# Tuning a helical minibinder against an Enterobacter HNH-motif protein

The most distinctive residue of this site is the target's N-terminal methionine, a flexible, greasy side chain that the starting binder touches with all three of its helices. The target is an HNH endonuclease signature motif containing protein from Enterobacter, possibly just one domain of it, and the minibinder has 90 residues. Every structure here is predicted, and every binding verdict is computed from those structures rather than measured.

Target: MEYFKQTQYENYEVSNYGTVRNTKNGKVLEGGISKSSGYRKVSLSVGNKGSKKTVTHEVHRLVAETFLGQHKGLVVDHIDDNPLNNEVSNLRWITQSENILKAKRK

Starting binder: NKNKKHLDKAEEEELPAYMDKGVSFHQKYNLERDKGKRKRILEKEIAAYKEAIKAFKEIHKENPKVKKVKEGIKHLEKLLAKSEKELAKQ

Structure prediction before any mutation:
């Protein structure tokens, strides 16, 4: 079952499946796929009226930060190695050492 | 419709809370490095999925045509099976 939580960005929620939506109008953000990383990313409008800024955020990080909490010094891993599977059950915070070891094993 | 009001509350409040309990133990398991503690956390994660499935099934009995609840049960059963397989490795 899909359910949404408030992100660190005032007007944006993210679901346990990785759907990002604007809470003002209910619009789902499709975003894009980074050619260099393969990660899905979204562009968010943040800040006060008259001083809005555009922030690009990776969806997998947004899901992990919102559902799993912030973990300074850790990185977010896709457990099944599919960079587009942003379901929270497929995400985990891991150490940089673990990430390097995983990359060496391929 | 009284059944619809109960269903809406379940979908918006009760069922997400059960899923969040599972998510919380999933994260604790992934961060824990001590084998004894990992096993105990995984057992709690499994118990949380079983509890969630029970709650979803109770709502499903009252609302058997609602695809969202039925699909939620299937999803939780996949998570449970994955976690039980992981426990067998401990």
């Amino acid at each position: 079952m899909e359910y949404f939580k408030q992100t660190q960005y005032e007007n944006y929620e993210v679901s346990n499946y990785g759907t990002v939506r604007n809470t003002k109008n209910g619009k789902v953000l499709e975003g894009g796929i980074s050619k260099s990383s393969g990660y899905r990313k979204v562009s968010l409008s943040v800040g006060n009226k008259g001083s809005k800024k555009t922030v690009t955020h990776e969806v997998h990080r947004l899901v992990a930060e919102t559902f799993l909490g912030q973990h300074k010094g850790l990185v977010v891993d896709h457990i099944d190695d599919n960079p587009l599977n942003n379901e929270v059950s497929n995400l985990r915070w891991i150490t940089q050492s673990e990430n390097i070891l995983k990359a060496k094993r391929k | 419709n009284k059944n619809k009001k109960h269903l809406d509350k379940a979908e918006e409040e009760e069922l997400p809370a059960y899923m969040d309990k599972g998510v919380s133990f999933h994260q604790k398991y992934n961060l824990e490095r001590d084998k004894g503690k990992r096993k105990r956390i995984l057992e709690k994660e499994i118990a949380a999925y079983k509890e969630a499935i029970k709650a979803f099934k109770e709502i499903h009995k009252e609302n058997p045509k609602v695809k969202k609840v039925k699909e939620g049960i299937k999803h939780l059963e996949k998570l449970l099976a994955k976690s039980e397989k992981e426990l067998a490795k401990q």

Binder helix 1 makes most of the contacts, running from target Met1 and Tyr3 past Leu68 and Val88 to Arg92. Mutations are always in the binder, and each is made on and compared with the working design, the best one so far.

## 1. Met19Glu

Binder Met19, in helix 1, packs against target Met1 and Tyr3. Checked in silico, Met19Glu looks like a major downgrade, with no reliable docking arrangement. Burying a carboxylate against those largely nonpolar side chains is probably too costly. Met19 stays.

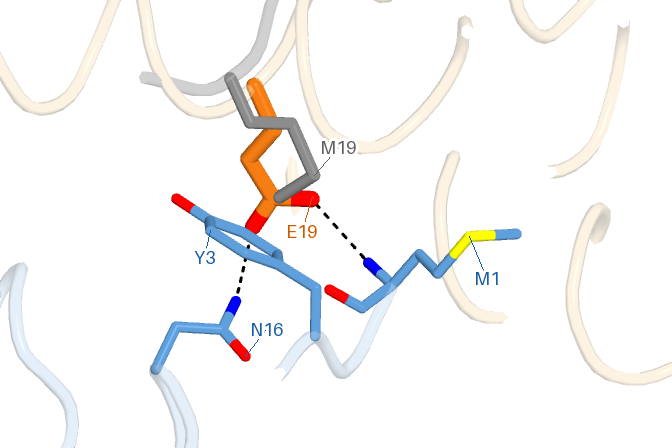
Met19Glu near target Met1, Tyr3 and Asn16, with the old side chain gray, the new one orange and target residues blue. Throughout, dashed lines are the polar contacts of just the one model drawn; the description keeps to bonds found in a majority of the models.

## 2. Phe56Arg

Binder Phe56 reaches from helix 2 to target Met1. In the Phe56Arg variant, predicted recognition of the target is far poorer, and the complex cannot be modelled with confidence. A charged side chain is likely a poor replacement for a ring lying against methionine.

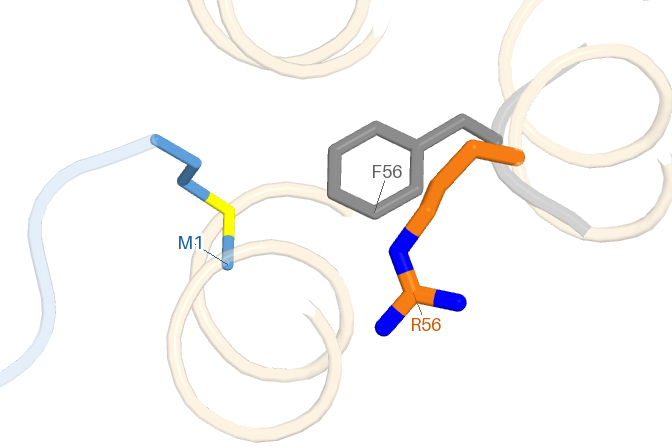
Phe56Arg beside target Met1, overlaid on the earlier design's pose.

## 3. Leu15Ile

Leu15 in binder helix 1 also rests on target Met1. Looking at Leu15Ile, the computed verdict is unfavorable. Isoleucine still touches Met1, but binder Pro16 and Met19 no longer do. Branching closer to the backbone may disturb how these neighbors fit around the methionine, so Leu15 stays.

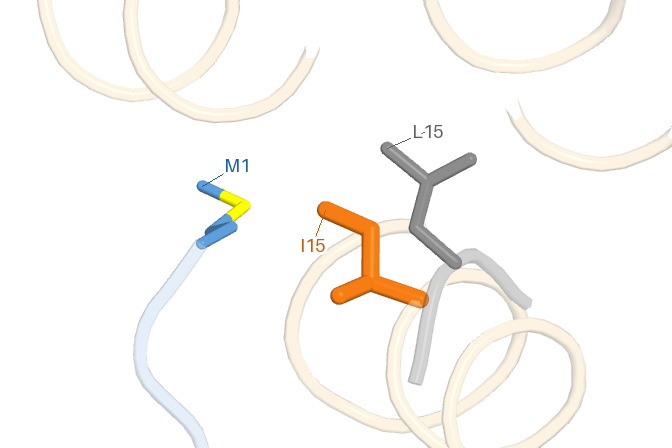
Leu15Ile next to target Met1.

## 4. Val23Pro

Binder Val23 sits within helix 1, against target Val88. As a result of Val23Pro, predicted affinity drops sharply, and no convincing bound structure emerges. Proline cannot donate a backbone hydrogen bond and may distort the main binding helix here.

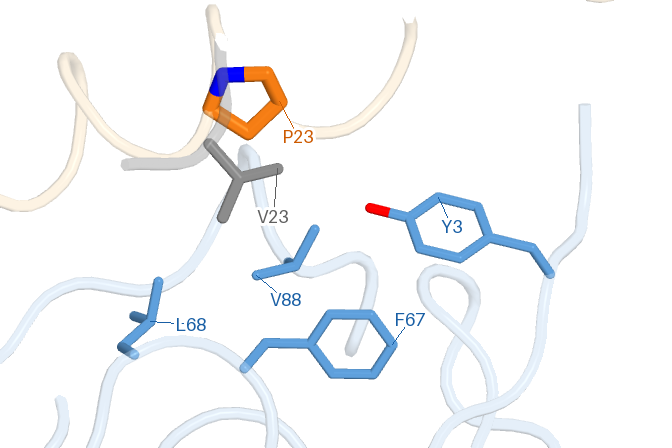
Val23Pro among target Tyr3, Phe67, Leu68 and Val88, superimposed on the earlier pose.

## 5. Pro16Ile

Binder Pro16, in helix 1, contacts target Met1 and Tyr3. The computed annotation for Pro16Ile is strongly affinity-enhancing. Isoleucine touches only Tyr3, while binder Leu79 picks up target Ser89. A compact hydrophobic side chain with a normal backbone NH may let the helix seat better. This becomes the working design.

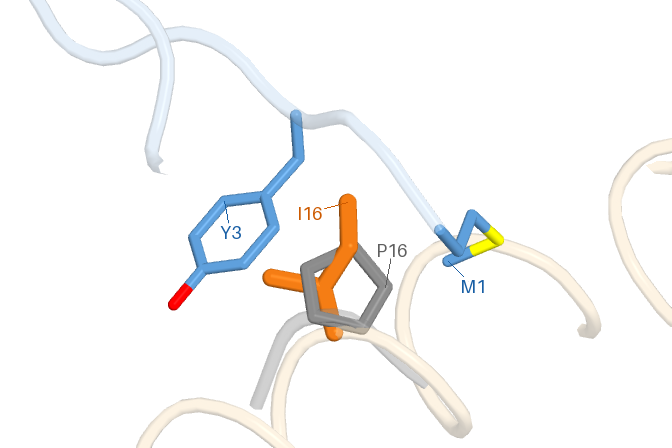
Pro16Ile with target Met1 and Tyr3.

## 6. Phe56Arg with Ile16 in place

Binder Phe56 still leans on target Met1 in the new working design. On a quick computational pass, Phe56Arg seems to hurt binding badly, again leaving no trustworthy pose. Ile16 apparently cannot make up for losing the ring.

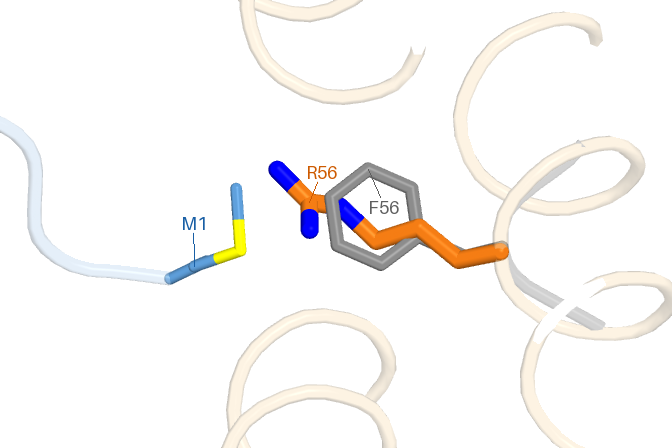
Phe56Arg and target Met1, with the variant placed on the earlier design's pose.

## 7. Phe56Leu

Here the binder ring that contacts target Met1 gives way to a smaller, aliphatic side chain. In silico, Phe56Leu looks like a severe downgrade, and its placement on the target is uncertain. Hydrophobicity alone seems insufficient. Phenylalanine's size and flat face may matter, whether for Met1 or for the binder's own packing.

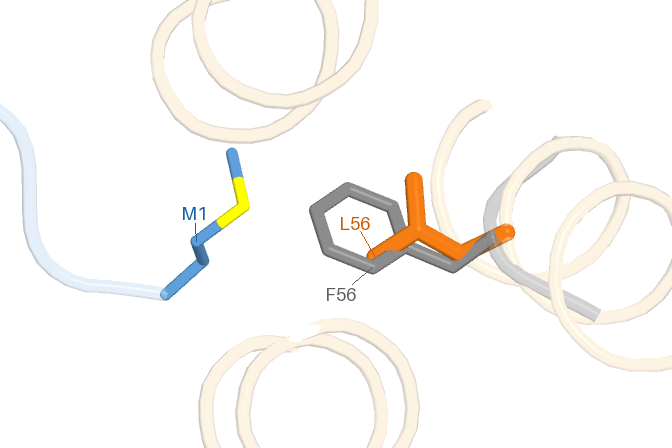
Phe56Leu by target Met1, overlaid on the earlier pose.

## 8. Phe56Tyr

This mutation adds a hydroxyl to the same binder ring at target Met1. Modelled recognition is much poorer in the Phe56Tyr variant. Tyrosine only grazes Met1, and binder Ile16 gains contact with that methionine as Met19 loses it. Binder His26 and Gln27 also lose hydrogen bonds to the backbones of target Leu91 and Leu68, respectively. There may be no room for the hydroxyl, so Phe56 stays.

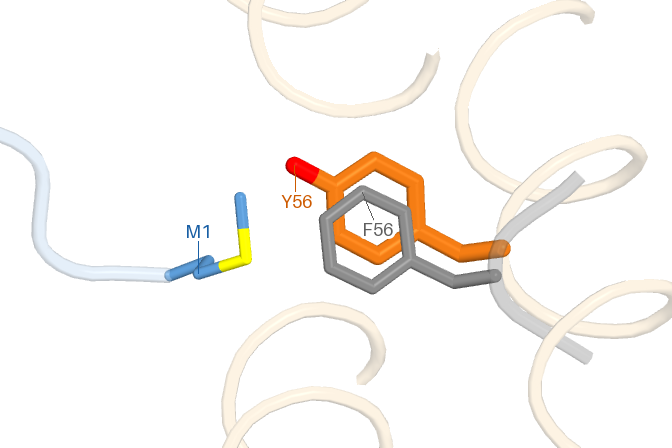
Phe56Tyr alongside target Met1.

## 9. Ile16Tyr

Binder Ile16 rests against target Tyr3. For Ile16Tyr, the predicted verdict is strongly unfavorable. Tyrosine reaches both Met1 and Tyr3, but the binder loses the His26 hydrogen bond to target Leu91 and the Leu79 contact with target Ser89. The bulky ring probably shifts the whole binder, which suggests that avoiding proline is not enough here.

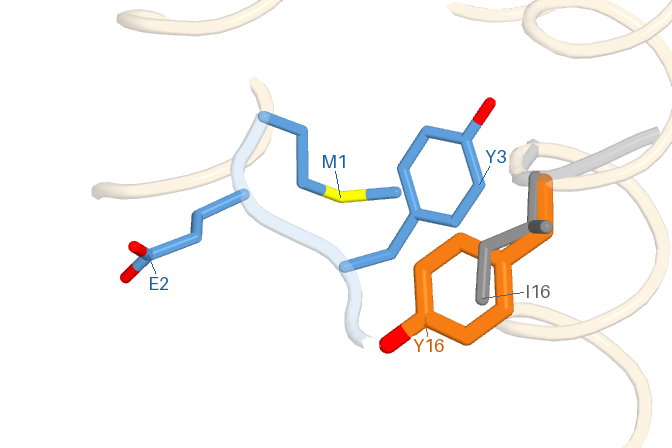
Ile16Tyr near target Met1, Glu2 and Tyr3.

## 10. Leu79Tyr

Leu79, in binder helix 3, touches target Ser89. With Leu79Tyr, computed affinity holds. Tyrosine keeps that contact and hydrogen-bonds to target Glu87, while binder Leu31 meets target His71. However, binder His75 lets go of Glu87, and His26 loses its bond to the Ser89 backbone. Gains and losses seem to cancel, and Leu79 is retained.

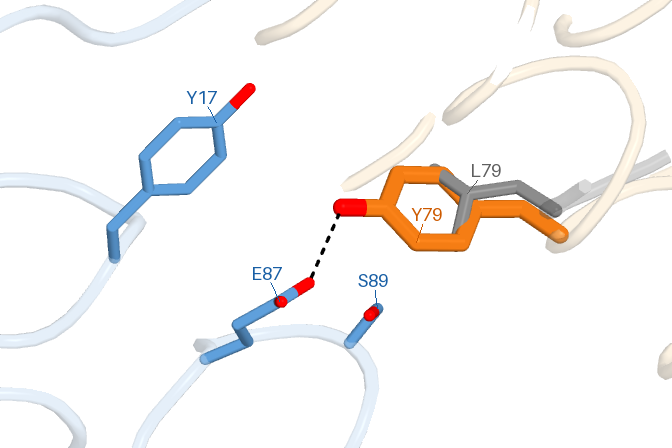
Leu79Tyr with target Tyr17, Glu87 and Ser89.

## 11. Gln27Tyr

Gln27 in binder helix 1 packs against target Leu68 and hydrogen-bonds to its backbone and to His71. Gln27Tyr is predicted to be affinity-reducing. The ring touches both residues and still bonds to His71, but the backbone bond is gone. Tyrosine may simply be too bulky for this spot, and it is not kept.

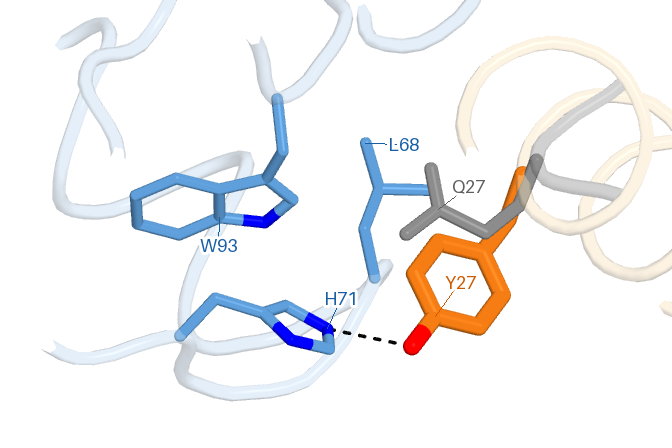
Gln27Tyr near target Leu68, His71 and Trp93.

## 12. Val23Ile

This mutation adds one carbon to binder Val23, the partner of target Val88. A quick pass in the model suggests that Val23Ile helps binding. The Val88 contact remains, although the binder's His26 bond to target Leu91 and Leu79 contact with target Ser89 drop out. The contacts do not explain the gain, but isoleucine may fill the hydrophobic space better. Ile23 joins the working design.

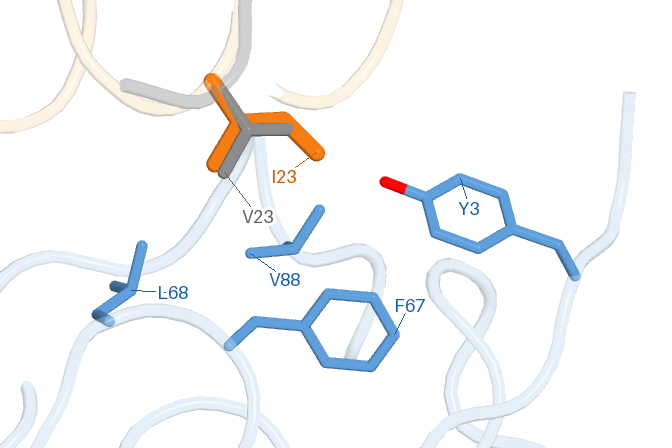
Val23Ile among target Tyr3, Phe67, Leu68 and Val88.

## 13. Gly72Met

Gly72, in binder helix 3, only brushes target Met1. Checked in silico, Gly72Met looks like a large downgrade, with no dependable model of the complex. A long side chain may take up space needed by Met1 or by the neighboring binder helices. Gly72 stays.

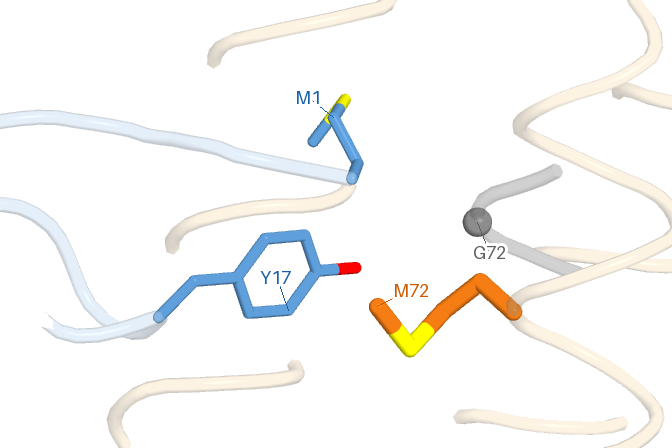
Gly72Met near target Met1 and Tyr17.

## 14. Gln27Asn

This shortens the binder amide that bonds to target His71 and the Leu68 backbone. In the Gln27Asn variant, predicted recognition is better. Asparagine keeps the Leu68 bond and packing but gives up His71, which binder Leu31 now touches. Binder His26 trades its bond to the target's Ser89 backbone for bonds to the Val88 and Leu91 backbones. The shorter side chain plausibly lets helix 1 settle more snugly, and it is carried forward.

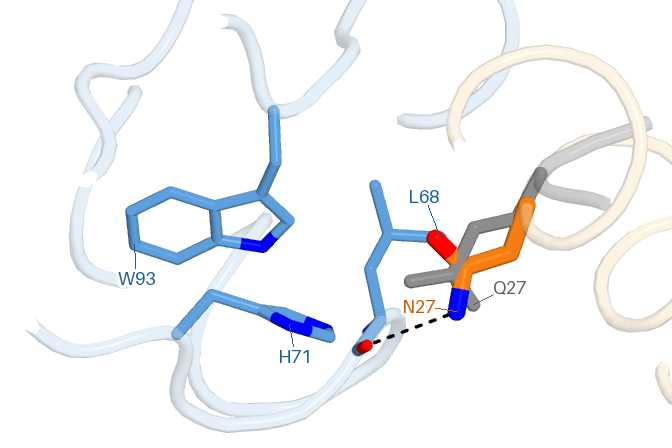
Gln27Asn with target Leu68, His71 and Trp93.

## 15. Asp20Tyr

Asp20 in binder helix 1 forms a salt bridge with target Lys5, and both packs against and hydrogen-bonds to Tyr3. The modelled verdict on Asp20Tyr is unfavorable. Tyrosine only skims Tyr3, Lys5 and Phe67. Binder Ile23 gains target Tyr3, while His75 stops packing against target Glu87. Losing the charge pair is a likely cause, so Asp20 stays.

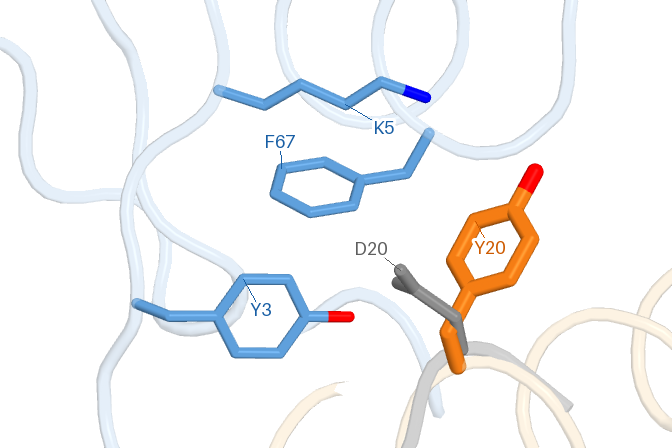
Asp20Tyr beside target Tyr3, Lys5 and Phe67.

## 16. Asn27Gly

Binder Asn27 touches target Leu68 and bonds to its backbone. After Asn27Gly, expected affinity holds. Glycine hardly reaches Leu68, but binder Ile23 now packs against target Tyr3 and Phe67. That packing may offset the lost bond, suggesting that small size matters more here than the amide does. Asn27 remains in the working design.

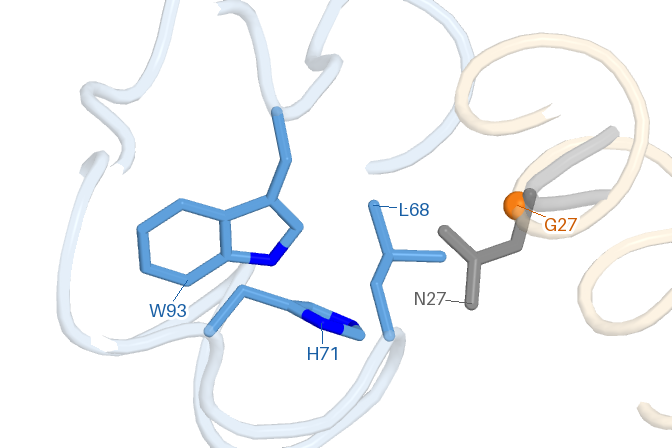
Asn27Gly near target Leu68, His71 and Trp93.

## 17. Arg33Lys

Arg33, in the binder loop after helix 1, pairs with target Glu98. The computed annotation for Arg33Lys is affinity-neutral. Lysine makes the same salt bridge, so either positive side chain appears adequate. Arg33 is kept.

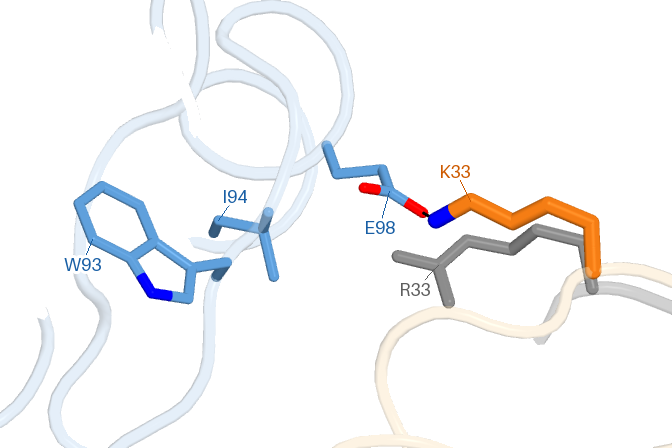
Arg33Lys with target Trp93, Ile94 and Glu98.

## 18. Asn27Arg

Here a long, charged side chain replaces the binder amide bonded to target Leu68. On a quick in silico pass, Asn27Arg seems to hurt binding greatly. Arginine touches Leu68 without making the backbone bond. Since glycine manages without that bond, bulk or charge is the likelier problem.

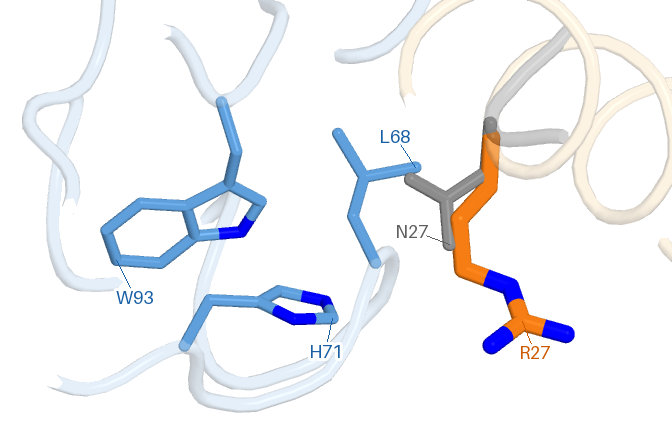
Asn27Arg near target Leu68, His71 and Trp93.

## 19. Asp20Glu

This lengthens the binder acid that engages target Tyr3 and Lys5. Checked in silico, Asp20Glu looks like a wash. The salt bridge and Tyr3 packing survive, though the Tyr3 hydrogen bond does not. The changes at binder Ile23 and His75 match those seen with Asp20Tyr, which points to the retained charge as the important difference. Asp20 stays.

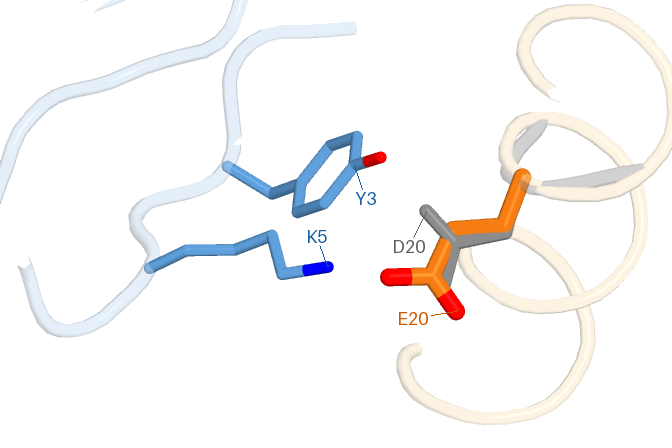
Asp20Glu with target Tyr3 and Lys5.

## What this target wants from a binder

The best design overall is Pro16Ile/Val23Ile/Gln27Asn. It is predicted to bind far better than the starting binder, and its interface is modelled with confidence.

Final binder: NKNKKHLDKAEEEELIAYMDKGISFHNKYNLERDKGKRKRILEKEIAAYKEAIKAFKEIHKENPKVKKVKEGIKHLEKLLAKSEKELAKQ

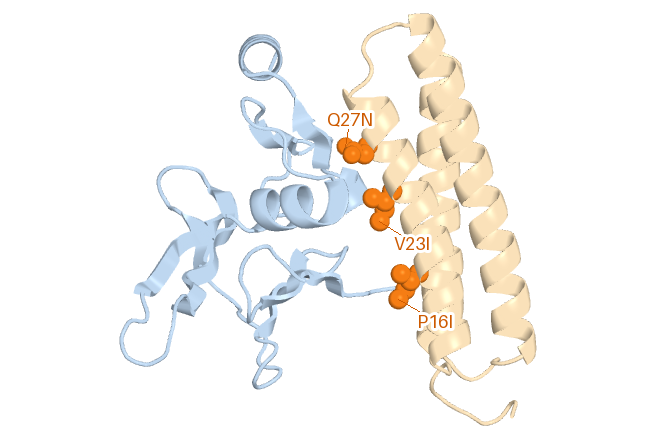
The final complex, with the target pale blue, the binder pale orange and the side chains that differ from the start as orange spheres.

The predictions favor a closely fitted, nonpolar setting for target Met1 and Tyr3, built from binder Leu15, Ile16, Met19 and Phe56, with Gly72 left small. Even conservative changes at 15 and 56 fare poorly in the models.

Further along helix 1, they favor isoleucine at 23 against target Val88 and a small residue at 27, either asparagine or glycine, by target Leu68. They also support an acid at binder position 20 for target Lys5, and accept arginine or lysine at 33 for target Glu98. Binder His26 and His75 hydrogen-bond to the target backbone and Glu87, respectively, but neither is tested by mutation. Position 79 tolerates leucine or tyrosine.

The predictions argue against charge at binder positions 19 and 56, proline at 16 or 23, tyrosine at 20, and bulky side chains at 16, 27 or 72. On this surface, they reward a good fit more than a bigger side chain.